User: The target is broad specificity phosphatase PhoE: MGQIYLVRHGQASFGAANYDHLSTLGFEQARLLGQWFANSRQTFNRVVCGGMVRHRQTADTCFSELPRALLADTEWITDPGFAEFDHVEVLVKHCPEFADPVRFKAYVANHPEPKRAFEHTFVAGMQRWMGGELDHDYTESWSGFQERCVGALERVAASAEPGDSTIVFTSGGVISAICKHLLDLPAQKSLELNWSIANCSVTKLQHRPGKTSLNYLNNYAHLEWLGEANSVTYR

The starting nanobody, numbered sequentially along its chain, is: QVQLQESGGGLVQPGGSLRLSCAASGTIDIFDAMGWYRQAPGKERELVASILLGALIVYAESVEGRFTISRDNVKNTLYLQMNSLKPEDTAMYYCRDVFGDSWGQGTQVTVSS

Predicted starting complex, target first:
Amino acid sequence: MGQIYLVRHGQASFGAANYDHLSTLGFEQARLLGQWFANSRQTFNRVVCGGMVRHRQTADTCFSELPRALLADTEWITDPGFAEFDHVEVLVKHCPEFADPVRFKAYVANHPEPKRAFEHTFVAGMQRWMGGELDHDYTESWSGFQERCVGALERVAASAEPGDSTIVFTSGGVISAICKHLLDLPAQKSLELNWSIANCSVTKLQHRPGKTSLNYLNNYAHLEWLGEANSVTYR
Amino acid sequence: QVQLQESGGGLVQPGGSLRLSCAASGTIDIFDAMGWYRQAPGKERELVASILLGALIVYAESVEGRFTISRDNVKNTLYLQMNSLKPEDTAMYYCRDVFGDSWGQGTQVTVSS
Repeated sequence: MGQIYLVRHGQASFGAANYDHLSTLGFEQARLLGQWFANSRQTFNRVVCGGMVRHRQTADTCFSELPRALLADTEWITDPGFAEFDHVEVLVKHCPEFADPVRFKAYVANHPEPKRAFEHTFVAGMQRWMGGELDHDYTESWSGFQERCVGALERVAASAEPGDSTIVFTSGGVISAICKHLLDLPAQKSLELNWSIANCSVTKLQHRPGKTSLNYLNNYAHLEWLGEANSVTYR
Repeated sequence: QVQLQESGGGLVQPGGSLRLSCAASGTIDIFDAMGWYRQAPGKERELVASILLGALIVYAESVEGRFTISRDNVKNTLYLQMNSLKPEDTAMYYCRDVFGDSWGQGTQVTVSS
């Protein structure tokens, strides 16, 4: 029986150079997670990062809090199968105005509550992507994303030795796709779950040959116990 | 609630460069839809550059190729690098949440020989 821990990266933000990076709060969230693992004497023999900077920053910060005795012989792997989907493509294929500064300015000016309108538009874009009828519009279809996430999980599971504990630093969309697969969730429920997965939350799976099962989902007790009032975030 | 403070403006000759800074006090999530605006004398405020979803960067046609918006997540700071400045870029520059209602004090940029 092996264990797989899925961690959503800490709170992040993005710059002009397409770099992704944790915010100051995102680093603190990862530090608190590391302290929680150290205090509970949890060990890991494999670390998997999803290939995004924010995944690796979360992993590095978390592990900086663990005693060296707990890190002996830990293997570090990058698997891009745990990378998040492209939010920008999803939005822009649904609503091309957002890639045109004149049309975007008009969009903001023409809505009395433009943030609410934007949020509804993005949700509609997600539903368009998930619908499947327009898969040819996207570099990666929603079904392709689902298959990639499950494939990445299966690689971690297949390469595990008995008693292995693997920690995976990834994103909310990936965790949601894995949970959809394991629990047979309808697509709409998978989307709702995605909105609920907290930054630096832990989702634990148990694994044996031929079967992977969910143990717990979206655990952020370390943030509620150790963090300040605004430590729980969903971005 | 995030408080925003612009800085880095000044007097510069045509062809010169300036880097504007916008310091934020608060959570990083207010930068999900951040932008730089400018207002020249006698004109309406216009959006110059924006970042949406942390990754979608949009520039006004008049500044594309000359201005670069960026952010430093460690410092909670939004930047506007302005190169090849023209007299037409003379304005008060503001940073803000693209969807927000309030304006800061701004920072003056003057491009003049």

All structures and outcomes here are computational predictions, not measurements.

What happens with D to P at position 29, L to T at position 53 and Y to R at position 59?

Expert: Predicted binding is much weaker, and the mutant has no reliable pose. In the parent, CDR2 residue L53 rests against target L91 and F118, while binder D29 and Y59 only graze the surface. Smaller, more polar threonine may cover that hydrophobic patch poorly.

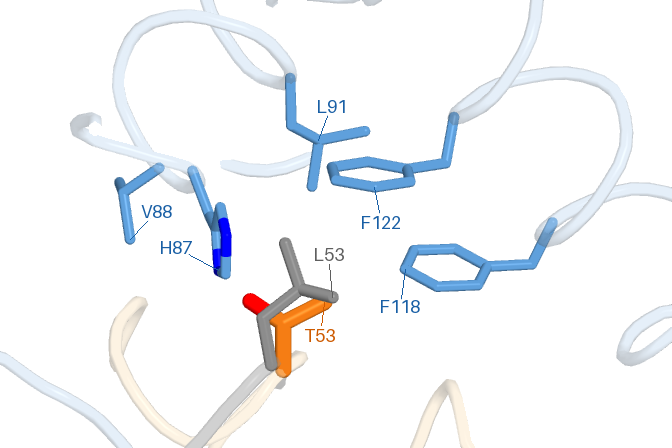
L to T at position 53, with the old side chain gray, the new one orange, and target residues including L91 and F118 blue. Only one of the repeated predictions is pictured each time, with dashes for its possible hydrogen bonds; a bond that most other predictions lack is treated as absent in the text.

User: What about G to N at position 54, I to H at position 57 and F to L at position 99?

Expert: This is a poorer predicted binder, with uncertain placement. The parent's G54 and I57 make little contact, but F99 in CDR3 meets target V108, P114, K115 and F118. Leucine may fill that space less well than an aromatic ring.

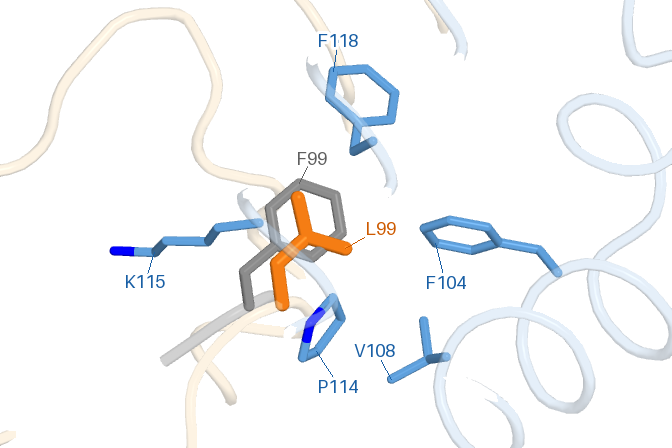
F to L at position 99, beside target V108, P114, K115 and F118.

User: And A to F at position 55 with L to I at position 56?

Expert: The mutant is a much poorer predicted binder and lacks a dependable pose. The parent's A55 skims target N18 and V88, while its L56 lies against V88, V92 and F98. Added bulk or altered branching could disturb that fit.

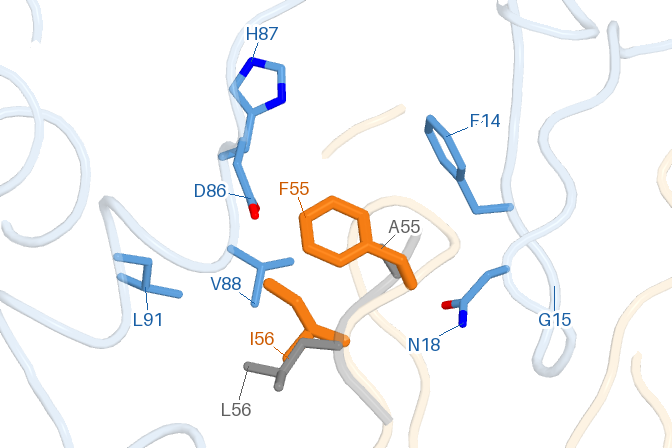
A to F at position 55 and L to I at position 56, overlaid on the parent's pose near target N18 and V88.

User: How about F to L at position 31, L to G at position 53 and V to P at position 98?

Expert: Predicted binding is far weaker, with no clear pose. The parent's F31 has no consistent contact, but glycine removes the side chain meeting target L91 and F118. Proline may also distort CDR3 where valine meets target F104 and V108.

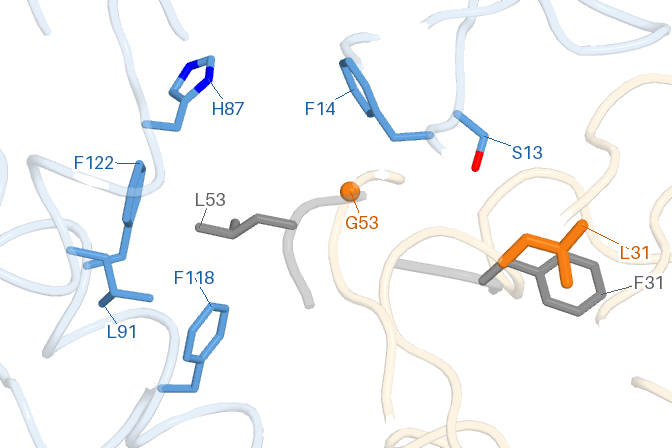
L to G at position 53 and F to L at position 31, overlaid on the parent's pose near target L91 and F118.

User: What comes of S to M at position 50 and Y to R at position 59?

Expert: Predicted binding is stronger, and this mutant becomes the parent. Serine only brushes target F104, whereas the longer, nonpolar methionine packs against it, plausibly explaining the gain. Position 59 stays marginal beside target P101. Elsewhere, binder L53 and R71 gain backbone hydrogen bonds to target H87 and G15, respectively.

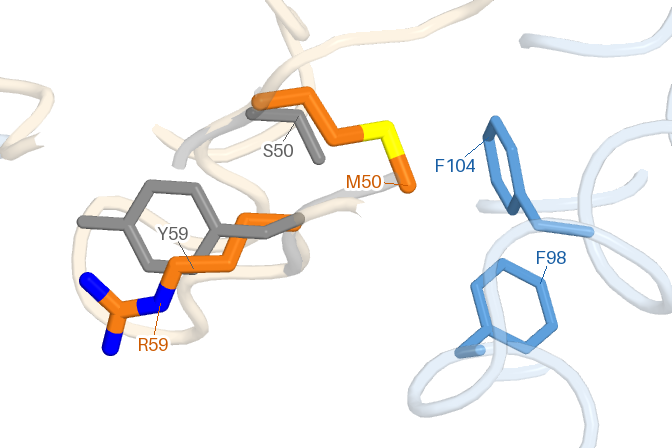
S to M at position 50 and Y to R at position 59, with target F98 and F104.

User: What about I to D at position 30, G to D at position 54 and L to F at position 56?

Expert: That gives a much poorer predicted binder, with no trustworthy placement. The parent's I30 contacts target F14 and R235, its G54 shares a backbone hydrogen bond with G15, and its L56 meets V88 and F98. New charges or a bulkier ring may upset this arrangement.

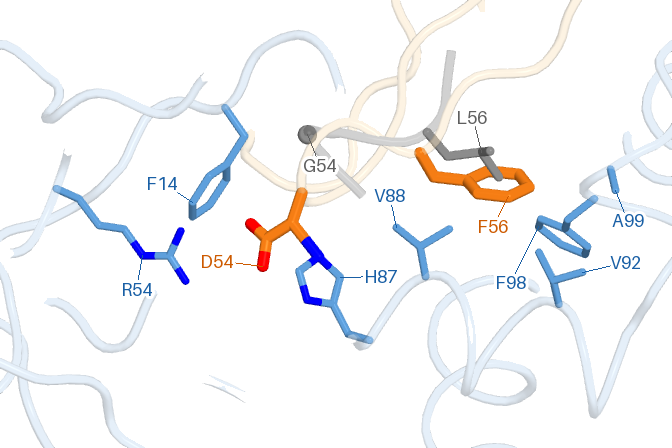
L to F at position 56 and G to D at position 54, near target F14, V88 and F98.

User: And I to K at position 30 with L to A at position 53?

Expert: Predicted binding is much weaker, and the pose is unresolved. Alanine probably cannot match leucine's reach across target H87, L91, F118 and F122, while lysine could repel target R235.

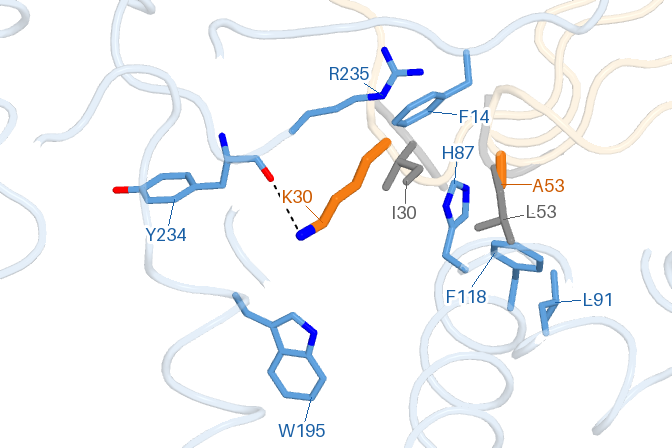
L to A at position 53 and I to K at position 30, near target H87, F118 and R235.

User: How about I to Y at position 30, G to D at position 54 and V to S at position 58?

Expert: This is a better predicted binder and becomes the parent. The pose shifts, and binder D54 forms a salt bridge with target R235 in place of glycine's backbone bond to G15. Binder I28 and D29 also gain backbone hydrogen bonds to that arginine. Binder Y30 and S58 make only light contact, giving up packing on target F14 and R235, and on A99 and P101. The new polar interactions may outweigh those losses, although D54 also appears in a poorer mutant, so context seems important.

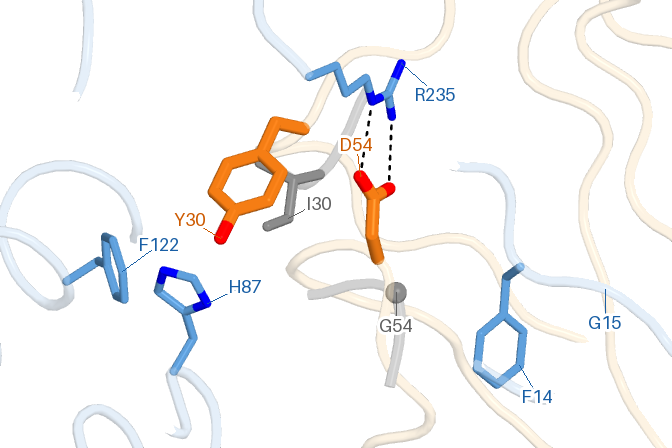
I to Y at position 30 and G to D at position 54, near target F14, G15 and R235.

User: What happens with L to N at position 53, L to I at position 56 and R to Y at position 59?

Expert: Predicted binding is far weaker. In a shifted pose, binder position 56 trades target F14 for V88, L91, V92 and A99, and binder Y59 grazes P101. Polar N53 merely brushes target H87, losing leucine's hydrophobic contacts, which is a likely cost.

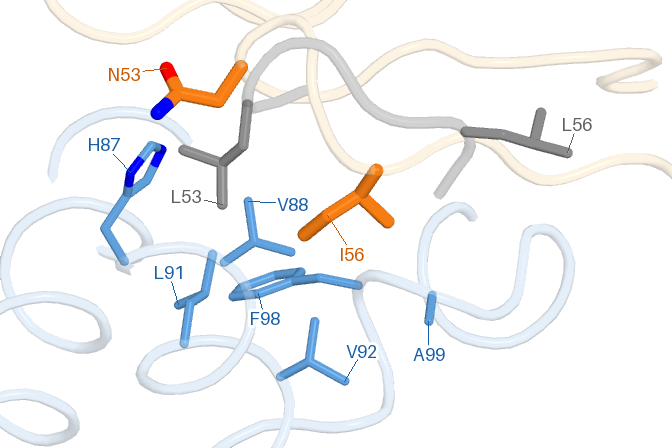
L to I at position 56 and L to N at position 53, with the parent overlaid on the new pose near target H87, V88 and L91.

User: And L to A at position 52, D to S at position 54 and I to F at position 57?

Expert: The result is a much poorer predicted binder without a reliable pose. Alanine shortens a side chain meeting target F98 and F118, serine removes the charge paired with R235, and phenylalanine may crowd V88 and F98. Any of these could contribute.

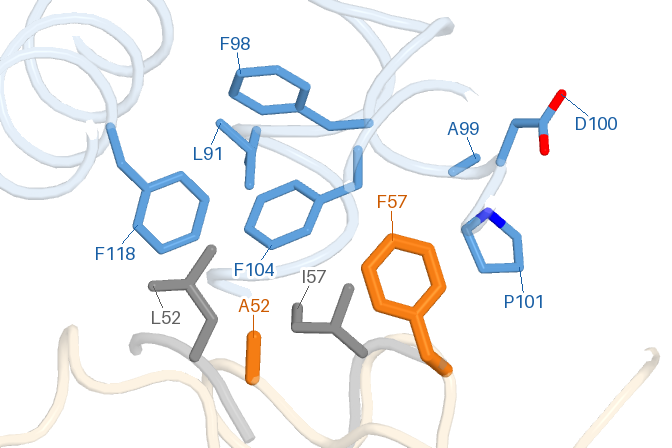
I to F at position 57 and L to A at position 52, near target F98 and F118.

User: What about just L to N at position 53 and R to Y at position 59?

Expert: Predicted binding is again far weaker, now with uncertain placement. Keeping binder L56 does not rescue the pair. Since the parent's R59 has no consistent contact, losing L53 is the likelier cause.

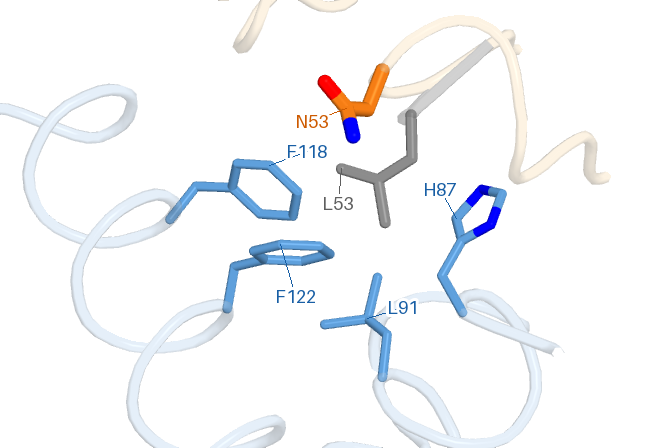
L to N at position 53, beside target H87, L91, F118 and F122.

User: How about A to F at position 55, R to Y at position 59 and V to L at position 98?

Expert: Predicted binding is stronger, making this the parent. Where alanine hardly reaches target F14 and V88, phenylalanine packs against both, plus H87 and L91. Binder L98 keeps valine's contact with target F104, and the restored Y59 skims P101. The new ring plausibly helps, though it is not tested alone. Its earlier appearance in a poorer mutant may reflect the different parent or the accompanying I56.

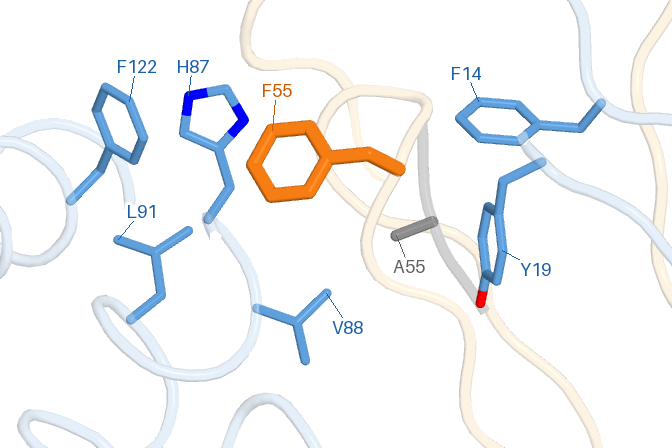
A to F at position 55, among target F14, H87, V88 and L91.

User: What comes of D to S at position 32, S to T at position 58 and F to D at position 99?

Expert: This mutant is a far poorer predicted binder, with no settled pose. The parent's D32 grazes target K115, and its S58 meets A99 and P101. The larger disruption is probably exchanging a ring for a charge against target F104, V108 and F118.

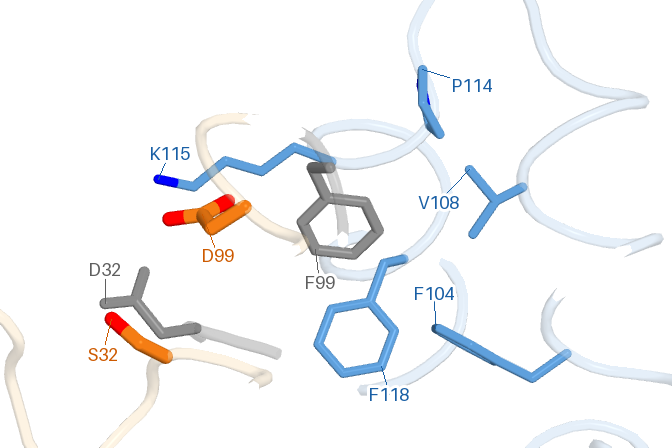
F to D at position 99 and D to S at position 32, overlaid on the parent's pose near target F104, K115 and F118.

User: And F to E at position 31, I to Y at position 57 and F to Q at position 99?

Expert: Predicted binding is much weaker, and placement is unclear. The parent's F31 now lies against target E119 and F122, where glutamate risks repulsion. Tyrosine may disturb isoleucine's packing and backbone hydrogen bond with target Y19, and glutamine removes the aromatic surface of binder F99.

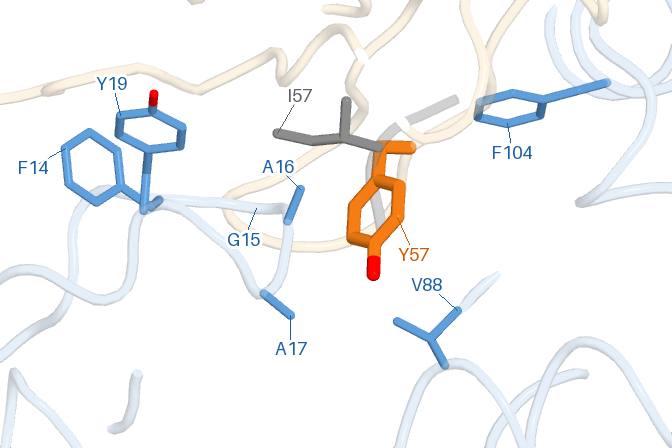
I to Y at position 57, near target A16, Y19 and V88.

User: Which design is best overall?

Expert: The current parent, carrying Y30, M50, D54, F55, S58 and L98, is a far better predicted binder than the start, with moderate confidence in its interface: QVQLQESGGGLVQPGGSLRLSCAASGTIDYFDAMGWYRQAPGKERELVAMILLDFLISYAESVEGRFTISRDNVKNTLYLQMNSLKPEDTAMYYCRDLFGDSWGQGTQVTVSS

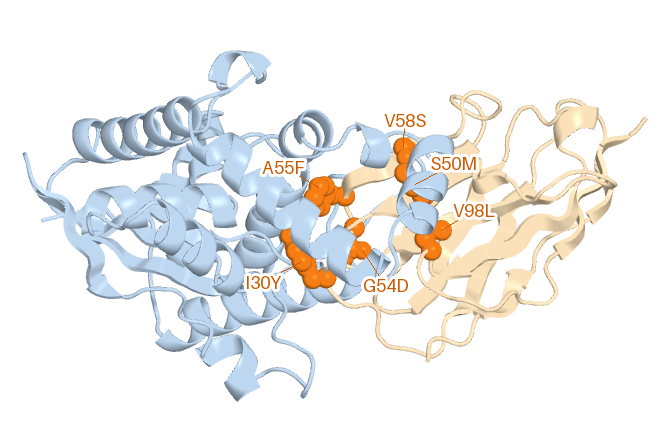
The final complex, with the target pale blue, the binder pale orange and side chains differing from the start as orange spheres.

User: What does this target want from a binder?

Expert: The predictions favor broad hydrophobic coverage: binder L52, L53 and L56 across target L91, F98, F118 and F122, binder M50 and L98 against target F104, and aromatic rings at position 55, beside target F14 and V88, and position 99, beside target V108 and F118. They also favor an acidic residue at position 54 when the pose pairs it with target R235.

They disfavor small or polar residues at position 53 and loss of the ring at position 99, and every mutant replacing L56 is a poorer predicted binder. Because all replacements come in groups, these individual preferences remain inferences.